# Substitutions in a minibinder against a bacterial tautomerase-like protein

Target, a bacterial tautomerase cis-CaaD-like domain-containing protein: MPLYRCTTPVGTLDDTGRQRIAETITAIHCDLTGAPPTFVHVQFFDGPEPTLHGGIRAGRDATLTDRLIERCVREVGAIAGVEFSMRTTATNASSIFEGGRVFPEPGEEAAWLDAR

Starting minibinder, 93 residues: DSEEDALKLVAEYEDKDGVDIILERDADDPDTLNAYIFVIDKKAYYKAYKIARAMAKALGDRFDLDEVKFPLPFPPGPGVQGGQEIELTFKKR

Predicted structure:
């Protein structure tokens, strides 16, 4: 977590395009939040409309969320050659389990990784 | 408790089998569990299916498997582990 979902019409992306988008989303998220890149997951789906969804941990500033959407729509749209609509949802870290452990609050990632 | 058993399975398989597993309580529906099984090592593709079946079995006393999704794959790259995964949605009976 975070978990991003990129939906495009069939044929919009090939494997290389999906890889580039995953790298771009990861870079944007890490630039804006300071989170470790290994936390970022990106999923791809076929669907009728170009959409992006970002599931991020709760407690982020609303200004940060607006910048995240603006950058993702611009930069991912340029790679895919389509105009995305994008939304985010905020999930409490206490509701996320990875490796059988509760996920860290924003800013606690290094201690969580060291406790592994 | 079937949720606790699923968490123990997640801990057993992670890092040992070339997969990364996330289990998430839905923020808006406390009766929904989402599971994401990410394949880190390409040789672990069959393990992801085995893990999905084991989770469905462990949760089956209290939860129904409602949905299975297969996100589109992509190769690994700088800062990206690659994508081959299974997504499961479980609904509490």
């Amino acid at each position: 977590m975070p978990l991003y979902r990129c939906t495009t019409p069939v044929g919009t992306l090939d494997d290389t395009g999906r890889q580039r988008i995953a790298e771009t989303i990861t870079a944007i998220h890490c630039d804006l939040t300071g989170a470790p890149p290994t936390f970022v997951h990106v999923q791809f789906f076929d669907g009728p409309e170009p959409t992006l969804h970002g599931g991020i941990r709760a407690g982020r500033d609303a200004t940060l969320t607006d910048r995240l959407i603006e950058r993702c729509v611009r930069e991912v749209g340029a790679i895919a050659g389509v105009e995305f609509s994008m939304r985010t949802t905020a999930t409490n870290a206490s509701s996320i389990f990875e490796g059988g452990r509760v996920f860290p609050e924003p800013g606690e990632e290094a201690a969580w990784l060291d406790a592994r | 408790d079937s949720e606790e058993d699923a968490l123990k399975l997640v801990a057993e398989y992670e890092d040992k089998d070339g997969v990364d597993i996330i289990l998430e309580r839905d923020a808006d529906d406390p009766d929904t569990l989402n599971a994401y099984i990410f394949v880190i090592d390409k040789k672990a593709y069959y393990k992801a299916y085995k893990i999905a079946r084991a989770m469905a079995k462990a949760l089956g006393d209290r939860f129904d498997l409602d949905e299975v999704k297969f996100p589109l794959p992509f190769p690994p790259g700088p800062g990206v582990q690659g994508g081959q995964e299974i997504e499961l949605t479980f609904k509490k009976r």

The binder's first strand paired with the target's S95–G99 stretch. Its 71–80 loop lay along the target's F44 strand and the helix bearing R18, Q19 and A22. All structures and outcomes here were computed, and none was measured at the bench.

Substitutions are always in the binder. Each mutant was made from, and compared with, the template, meaning the best design up to that point.

## L23→F/G77→P

L23 made a backbone hydrogen bond with target F97, and G77 grazed target Q19 and E23. With this pair adopted, the binder was predicted to bind about as before, and the template stayed.

F23 kept the bond. P77 rested against Q19 and E23, but binder P73 and P76 lost their hydrogen bonds to the target helix, so gains and losses may have cancelled.

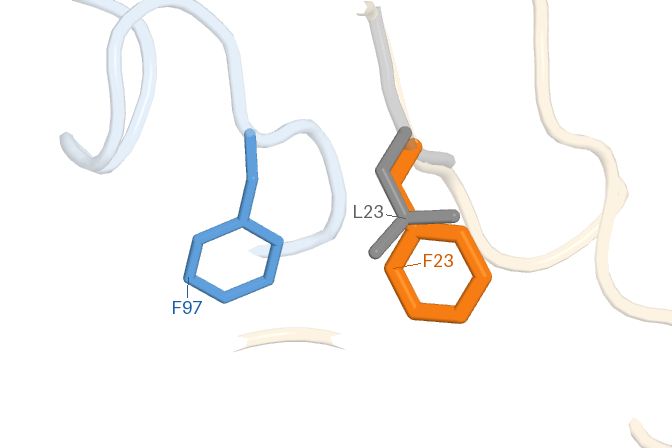
L23→F beside target F97, with the old side chain gray, the new one orange and target residues blue. Throughout, dashed lines are the polar contacts of just the one model drawn; the description keeps to bonds found in a majority of the models.

## D20→P/P75→A

D20 lay against target E98, a like charge, while P75 touched target D15 and Q19. With these substitutions installed, the binder was predicted to be far inferior.

No reliable pose emerged. Proline lacks a backbone NH and may have distorted the first strand, while alanine may have loosened the loop.

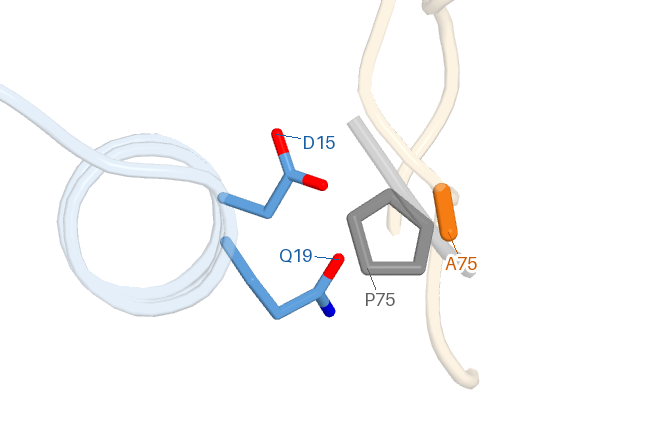
P75→A with target D15 and Q19.

## I21→N/L23→W

I21 and L23 formed backbone hydrogen bonds with target G99 and F97, respectively. Predicted affinity for this mutant went down.

W23 kept its bond and leaned on F97, but N21 lost the bond to G99, and binder V10 also left G99. Asparagine is a poor strand former and may have frayed the pairing.

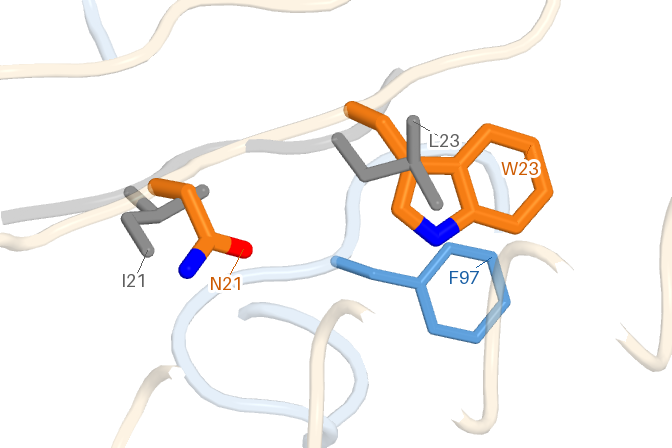
I21→N and L23→W near target F97.

## K69→V/P71→V

K69 touched target F45 near the positive R5, and P71 sat on target Q43 and F45. Carrying both valines, the binder was expected to attach less firmly.

The valines kept that packing and removed the charge conflict, but binder L72 and P73 lost contact with target R18. Giving up the rigid proline may have let the loop shift.

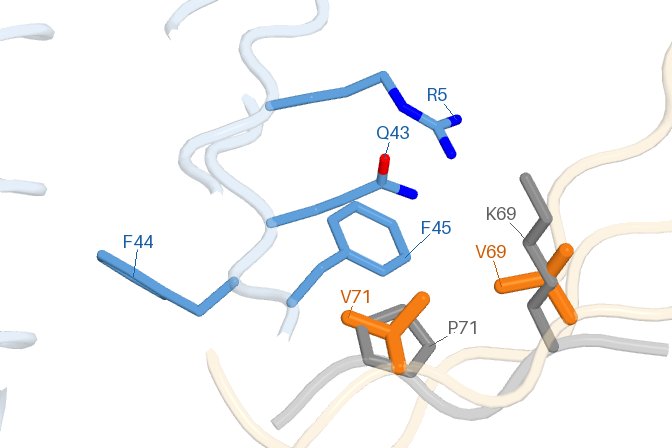
K69→V and P71→V with target R5, Q43, F44 and F45.

## V10→S/D20→K

V10, in the first helix, rested on target G99, and D20 faced the acidic target E98. Once these substitutions were adopted, the binder was predicted to bind more tightly, and this mutant became the template.

S10 hydrogen-bonded to the backbone of target G100. K20 still lay against E98 and also hydrogen-bonded to target H41 and the T38 backbone. A small hydroxyl suits an exposed glycine loop, and lysine removes the repulsion between acids, so either or both could have helped.

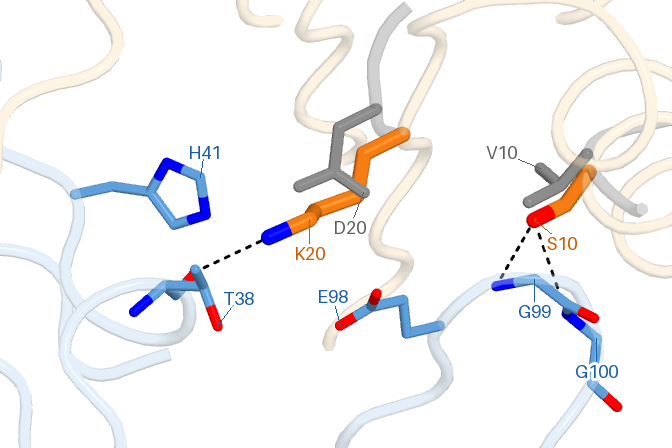
V10→S and D20→K with target T38, H41, E98, G99 and G100.

## Y36→D/K69→A

Y36, on the second strand, covered target M1 and L3, while K69 touched target F45. With this pair installed, the model rated the binder far inferior.

It could not be placed with confidence. Both substitutions removed nonpolar surface, and aspartate probably made a poor neighbour for methionine and leucine.

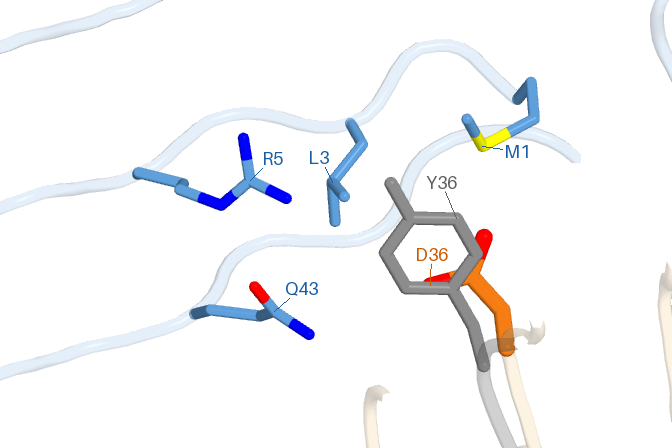
Y36→D laid onto the template's pose, with target M1, L3, R5 and Q43.

## L23→I/L72→K

L23 paired with the target F97 backbone. L72 paired with the target F44 backbone and touched R18, F44 and F45. Predicted affinity went up, and this mutant became the template.

Both backbone bonds survived. K72 formed a salt bridge with target D46, which may have outweighed its closeness to the positive R18. Binder S10 also gained a backbone bond with target G99. Isoleucine favors strands and may have steadied that region, so the credit could not be divided.

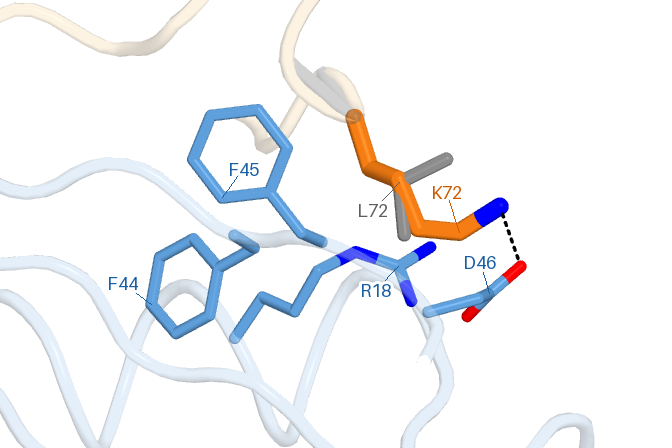
L72→K with target R18, F44, F45 and D46.

## R25→K/P73→Y

R25 paired with the target S95 backbone and lay on F97, while the P73 backbone hydrogen-bonded to target R18. Carrying these substitutions, the binder was expected to attach about as firmly, and the template was unchanged.

K25 added contact with S95, and Y73 reached target D15. Both hydrogen bonds persisted, presumably because neither depended on the side chain.

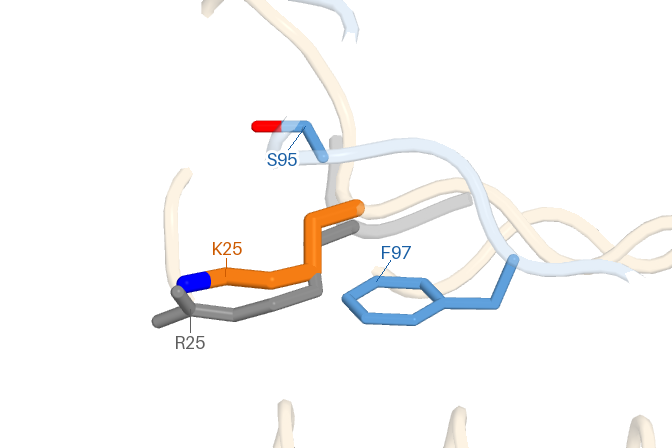
R25→K with target S95 and F97.

## R25→K/I40→N

R25 again started out against target S95 and F97, whereas I40, in a loop, had no lasting target contact. With this pair adopted, predicted binding was much as before, and the template stayed.

K25 behaved as in the previous mutant, and N40 stayed clear of the target. Arginine and lysine seemed interchangeable at position 25.

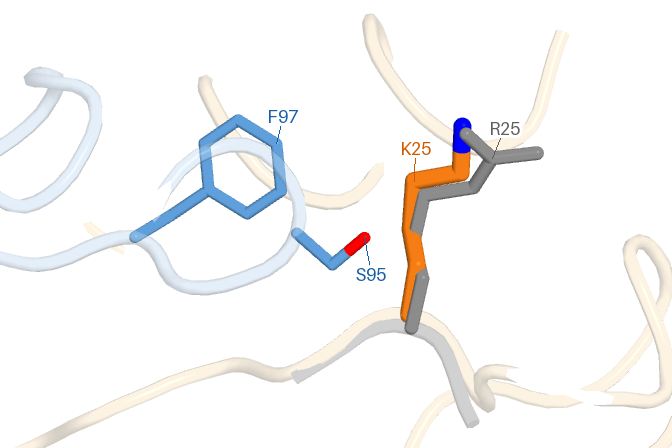
R25→K beside target S95 and F97.

## G77→F/G82→L

G77 only brushed target Q19 and E23, and G82 made no persistent contact. With both installed, the binder was predicted to be inferior.

F77 settled on Q19 and E23, and L82 on target A22 and V42. However, binder K72, F74 and P75 lost contact with target R18, A22 and D15, respectively. The added bulk may have displaced existing packing.

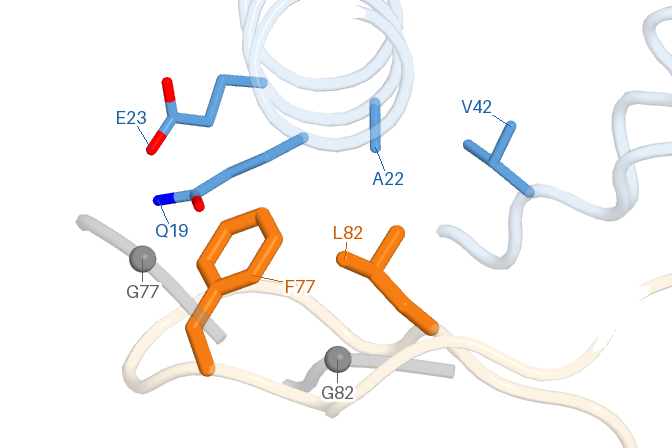
G77→F and G82→L with target Q19, A22, E23 and V42.

## I23→Y/E87→S

I23 paired with target F97, while E87, on the fourth strand, formed a salt bridge with target R5 and a hydrogen bond with Q43. Predicted affinity went down.

S87 kept the Q43 bond but lost the salt bridge. Y23 leaned on F97, which lost its contacts with binder E3 and A6. The missing charge, crowding by the ring, or both could have been responsible.

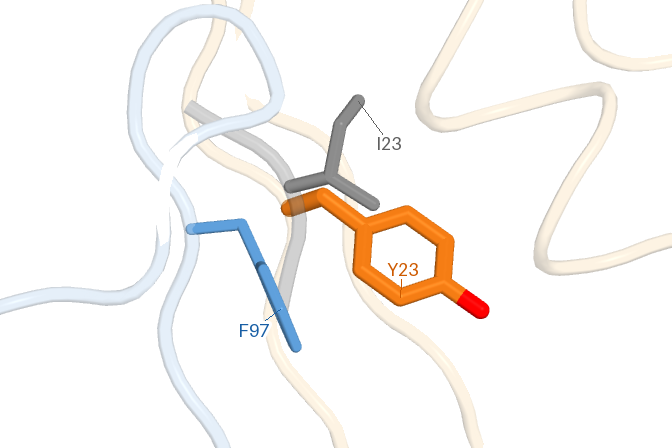
I23→Y beside target F97.

## S10→A/K20→R

S10 touched target F97 and E98 and hydrogen-bonded to G99 and G100. K20 engaged target T38, H41 and E98. Carrying this pair, the binder was expected to attach far less firmly.

R20 preserved the lysine's contacts and added a salt bridge to E98, whereas A10 lost its hold on the target. That pointed to the missing hydroxyl, although it was not tested alone.

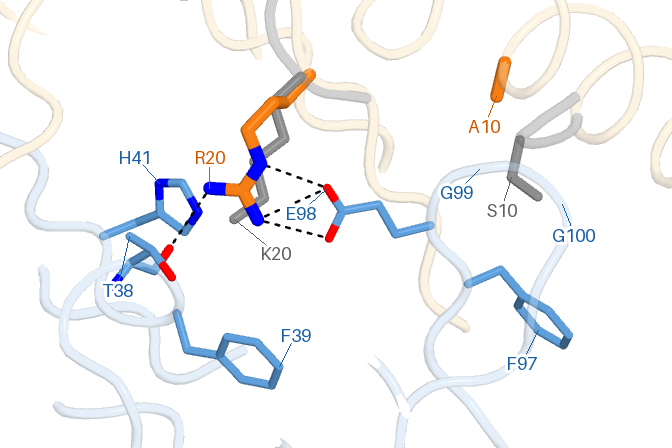
S10→A and K20→R with target T38, F39, H41 and F97–G100.

## I22→Y/R25→F

I22 sat against target M1 and E98, and R25 against target S95 and F97. Once both aromatics were adopted, the binder was predicted to bind far more loosely.

No dependable pose was found. The rings may have been too broad for the paired strands to close.

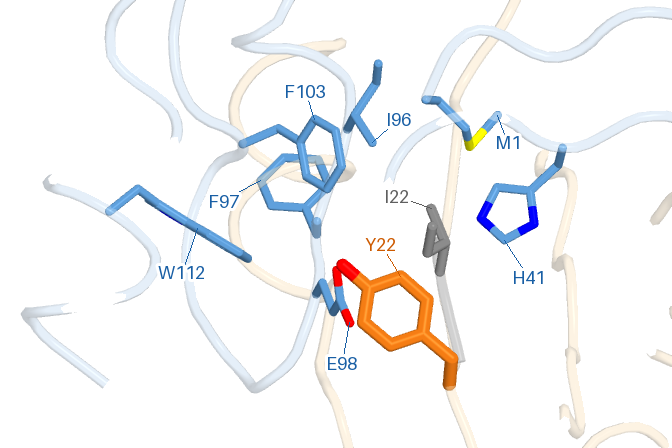
I22→Y laid onto the template's pose, with target M1, H41, I96–E98, F103 and W112.

## A6→L/A11→L

In the first helix, A6 touched target F97 and A11 skimmed target G99 and G100. With the leucines installed, the binder was predicted to be far inferior.

The complex had no trustworthy pose. Larger side chains may have wedged the helix away from the target loop or disturbed the binder's own packing.

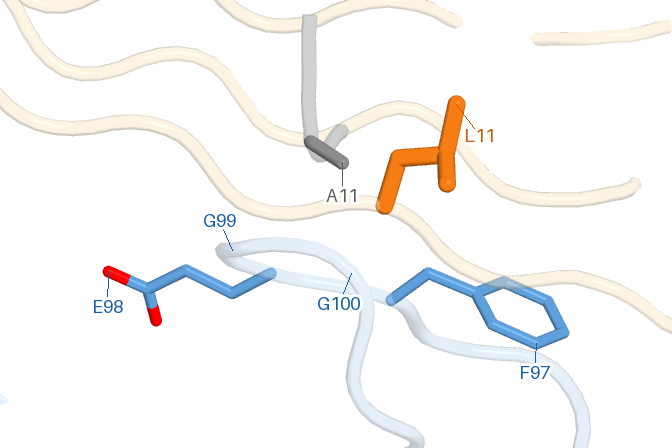
A11→L laid onto the template's pose, with target F97–G100.

## A11→I/I23→L

A11 lay at the edge of target G99 and G100, and I23 paired with target F97. Predicted affinity fell sharply.

Again the binder could not be confidently placed. Earlier templates had docked with L23, so bulk at position 11 was the likelier cause, consistent with the previous mutant.

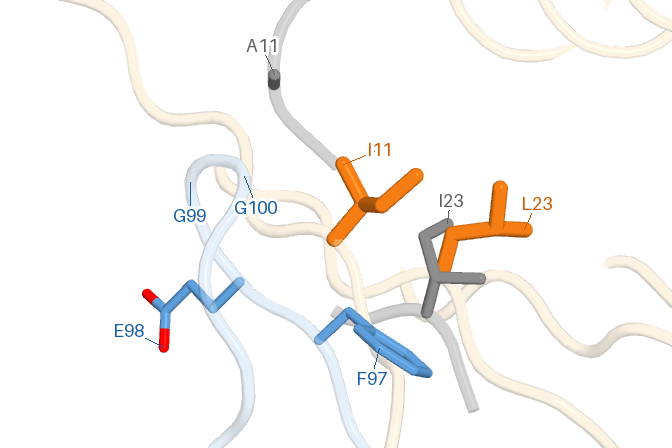
A11→I and I23→L laid onto the template's pose, with target F97–G100.

## P76→E/E85→S

The P76 backbone hydrogen-bonded to target Q19, and E85 hydrogen-bonded to target Q43. Carrying these substitutions, the binder was expected to attach with about equal firmness, and the template stayed.

Both bonds remained. The first needed only backbone, and the second apparently did not need a charge.

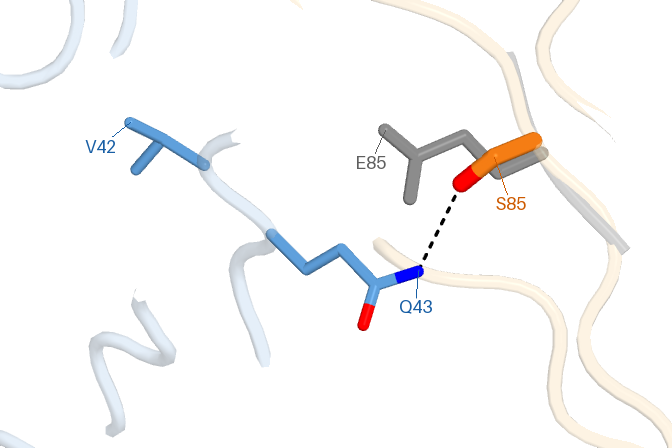
E85→S with target V42 and Q43.

## K20→G/P71→Y

K20 reached target T38, H41 and E98, while P71 rested on target Q43 and F45. With this pair adopted, the binder was predicted to bind more loosely.

Y71 kept the packing and hydrogen-bonded to target R5 and Q43, but G20 retained none of the lysine's contacts. That loss probably mattered, though replacing the proline may also have had a cost.

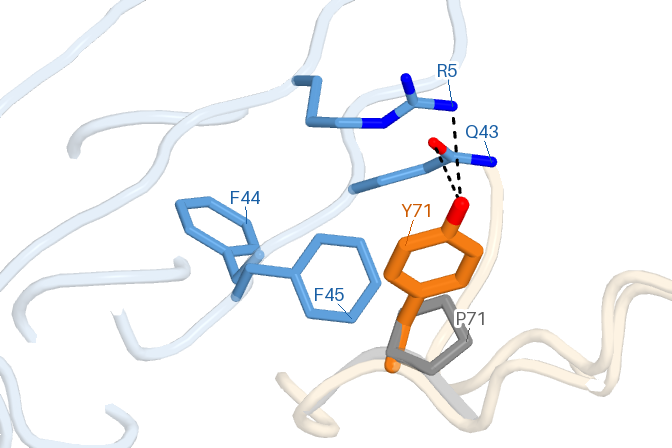
P71→Y with target R5, Q43, F44 and F45.

## F74→G/G79→E

F74 nestled among target R18, Q19, A22 and F44, and G79 grazed target T26 and P37. With these substitutions installed, the binder was predicted to be inferior.

Neither new residue held a target contact, and binder K69, K72 and P76 each lost an interaction. The phenyl ring had probably anchored the loop, although E79 may have contributed.

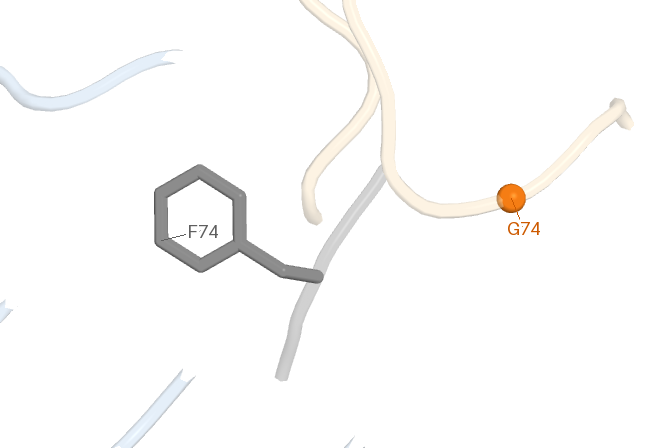
F74→G with the old binder laid onto the new pose, and no target residue near enough to be drawn.

## The final design

The best design carried V10→S/D20→K/L23→I/L72→K. It had a confidently modelled interface and was predicted to bind far better than the starting binder.

Final sequence: DSEEDALKLSAEYEDKDGVKIIIERDADDPDTLNAYIFVIDKKAYYKAYKIARAMAKALGDRFDLDEVKFPKPFPPGPGVQGGQEIELTFKKR

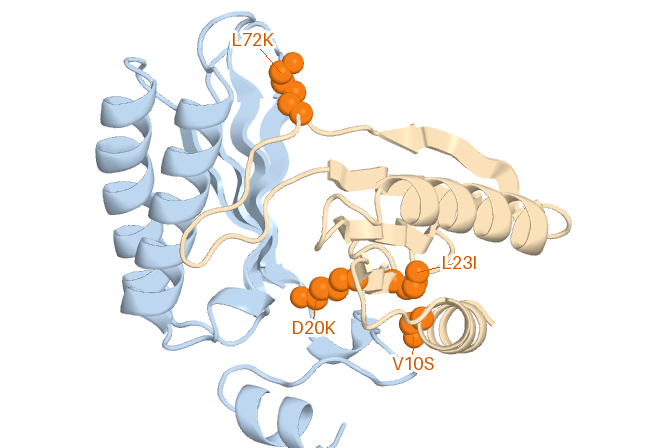
The final complex, with the target pale blue, the binder pale orange and side chains that differ from the start as orange spheres.

## What the predictions favored for this target

Because substitutions came in pairs, preferences at single positions remained inferences. Along the target's S95–G100 stretch, the predictions favored backbone pairing through binder positions 23 and 25, with isoleucine at 23 and arginine or lysine at 25. The adjoining helix did best with serine at 10, bonded to the glycine loop, and small alanines at 6 and 11. Position 20 suited lysine, long enough to reach target T38 and H41 and opposite in charge to E98.

On the other side of the site, the predictions favored lysine at 72 for target D46 and glutamate at 87 for target R5. Nonpolar packing came from binder I22 and Y36 around target M1 and L3, P71 on F45, and F74 between the target's helix and F44. Binder positions 40, 73, 76 and 85 tolerated the replacements tried.

The predictions argued against bulk at 6, 11, 22 and 82, against poor strand formers at 20 and 21, and against stripping the rings from 36 and 74 or the hydroxyl from 10. New contacts offered little when they came at the expense of existing ones.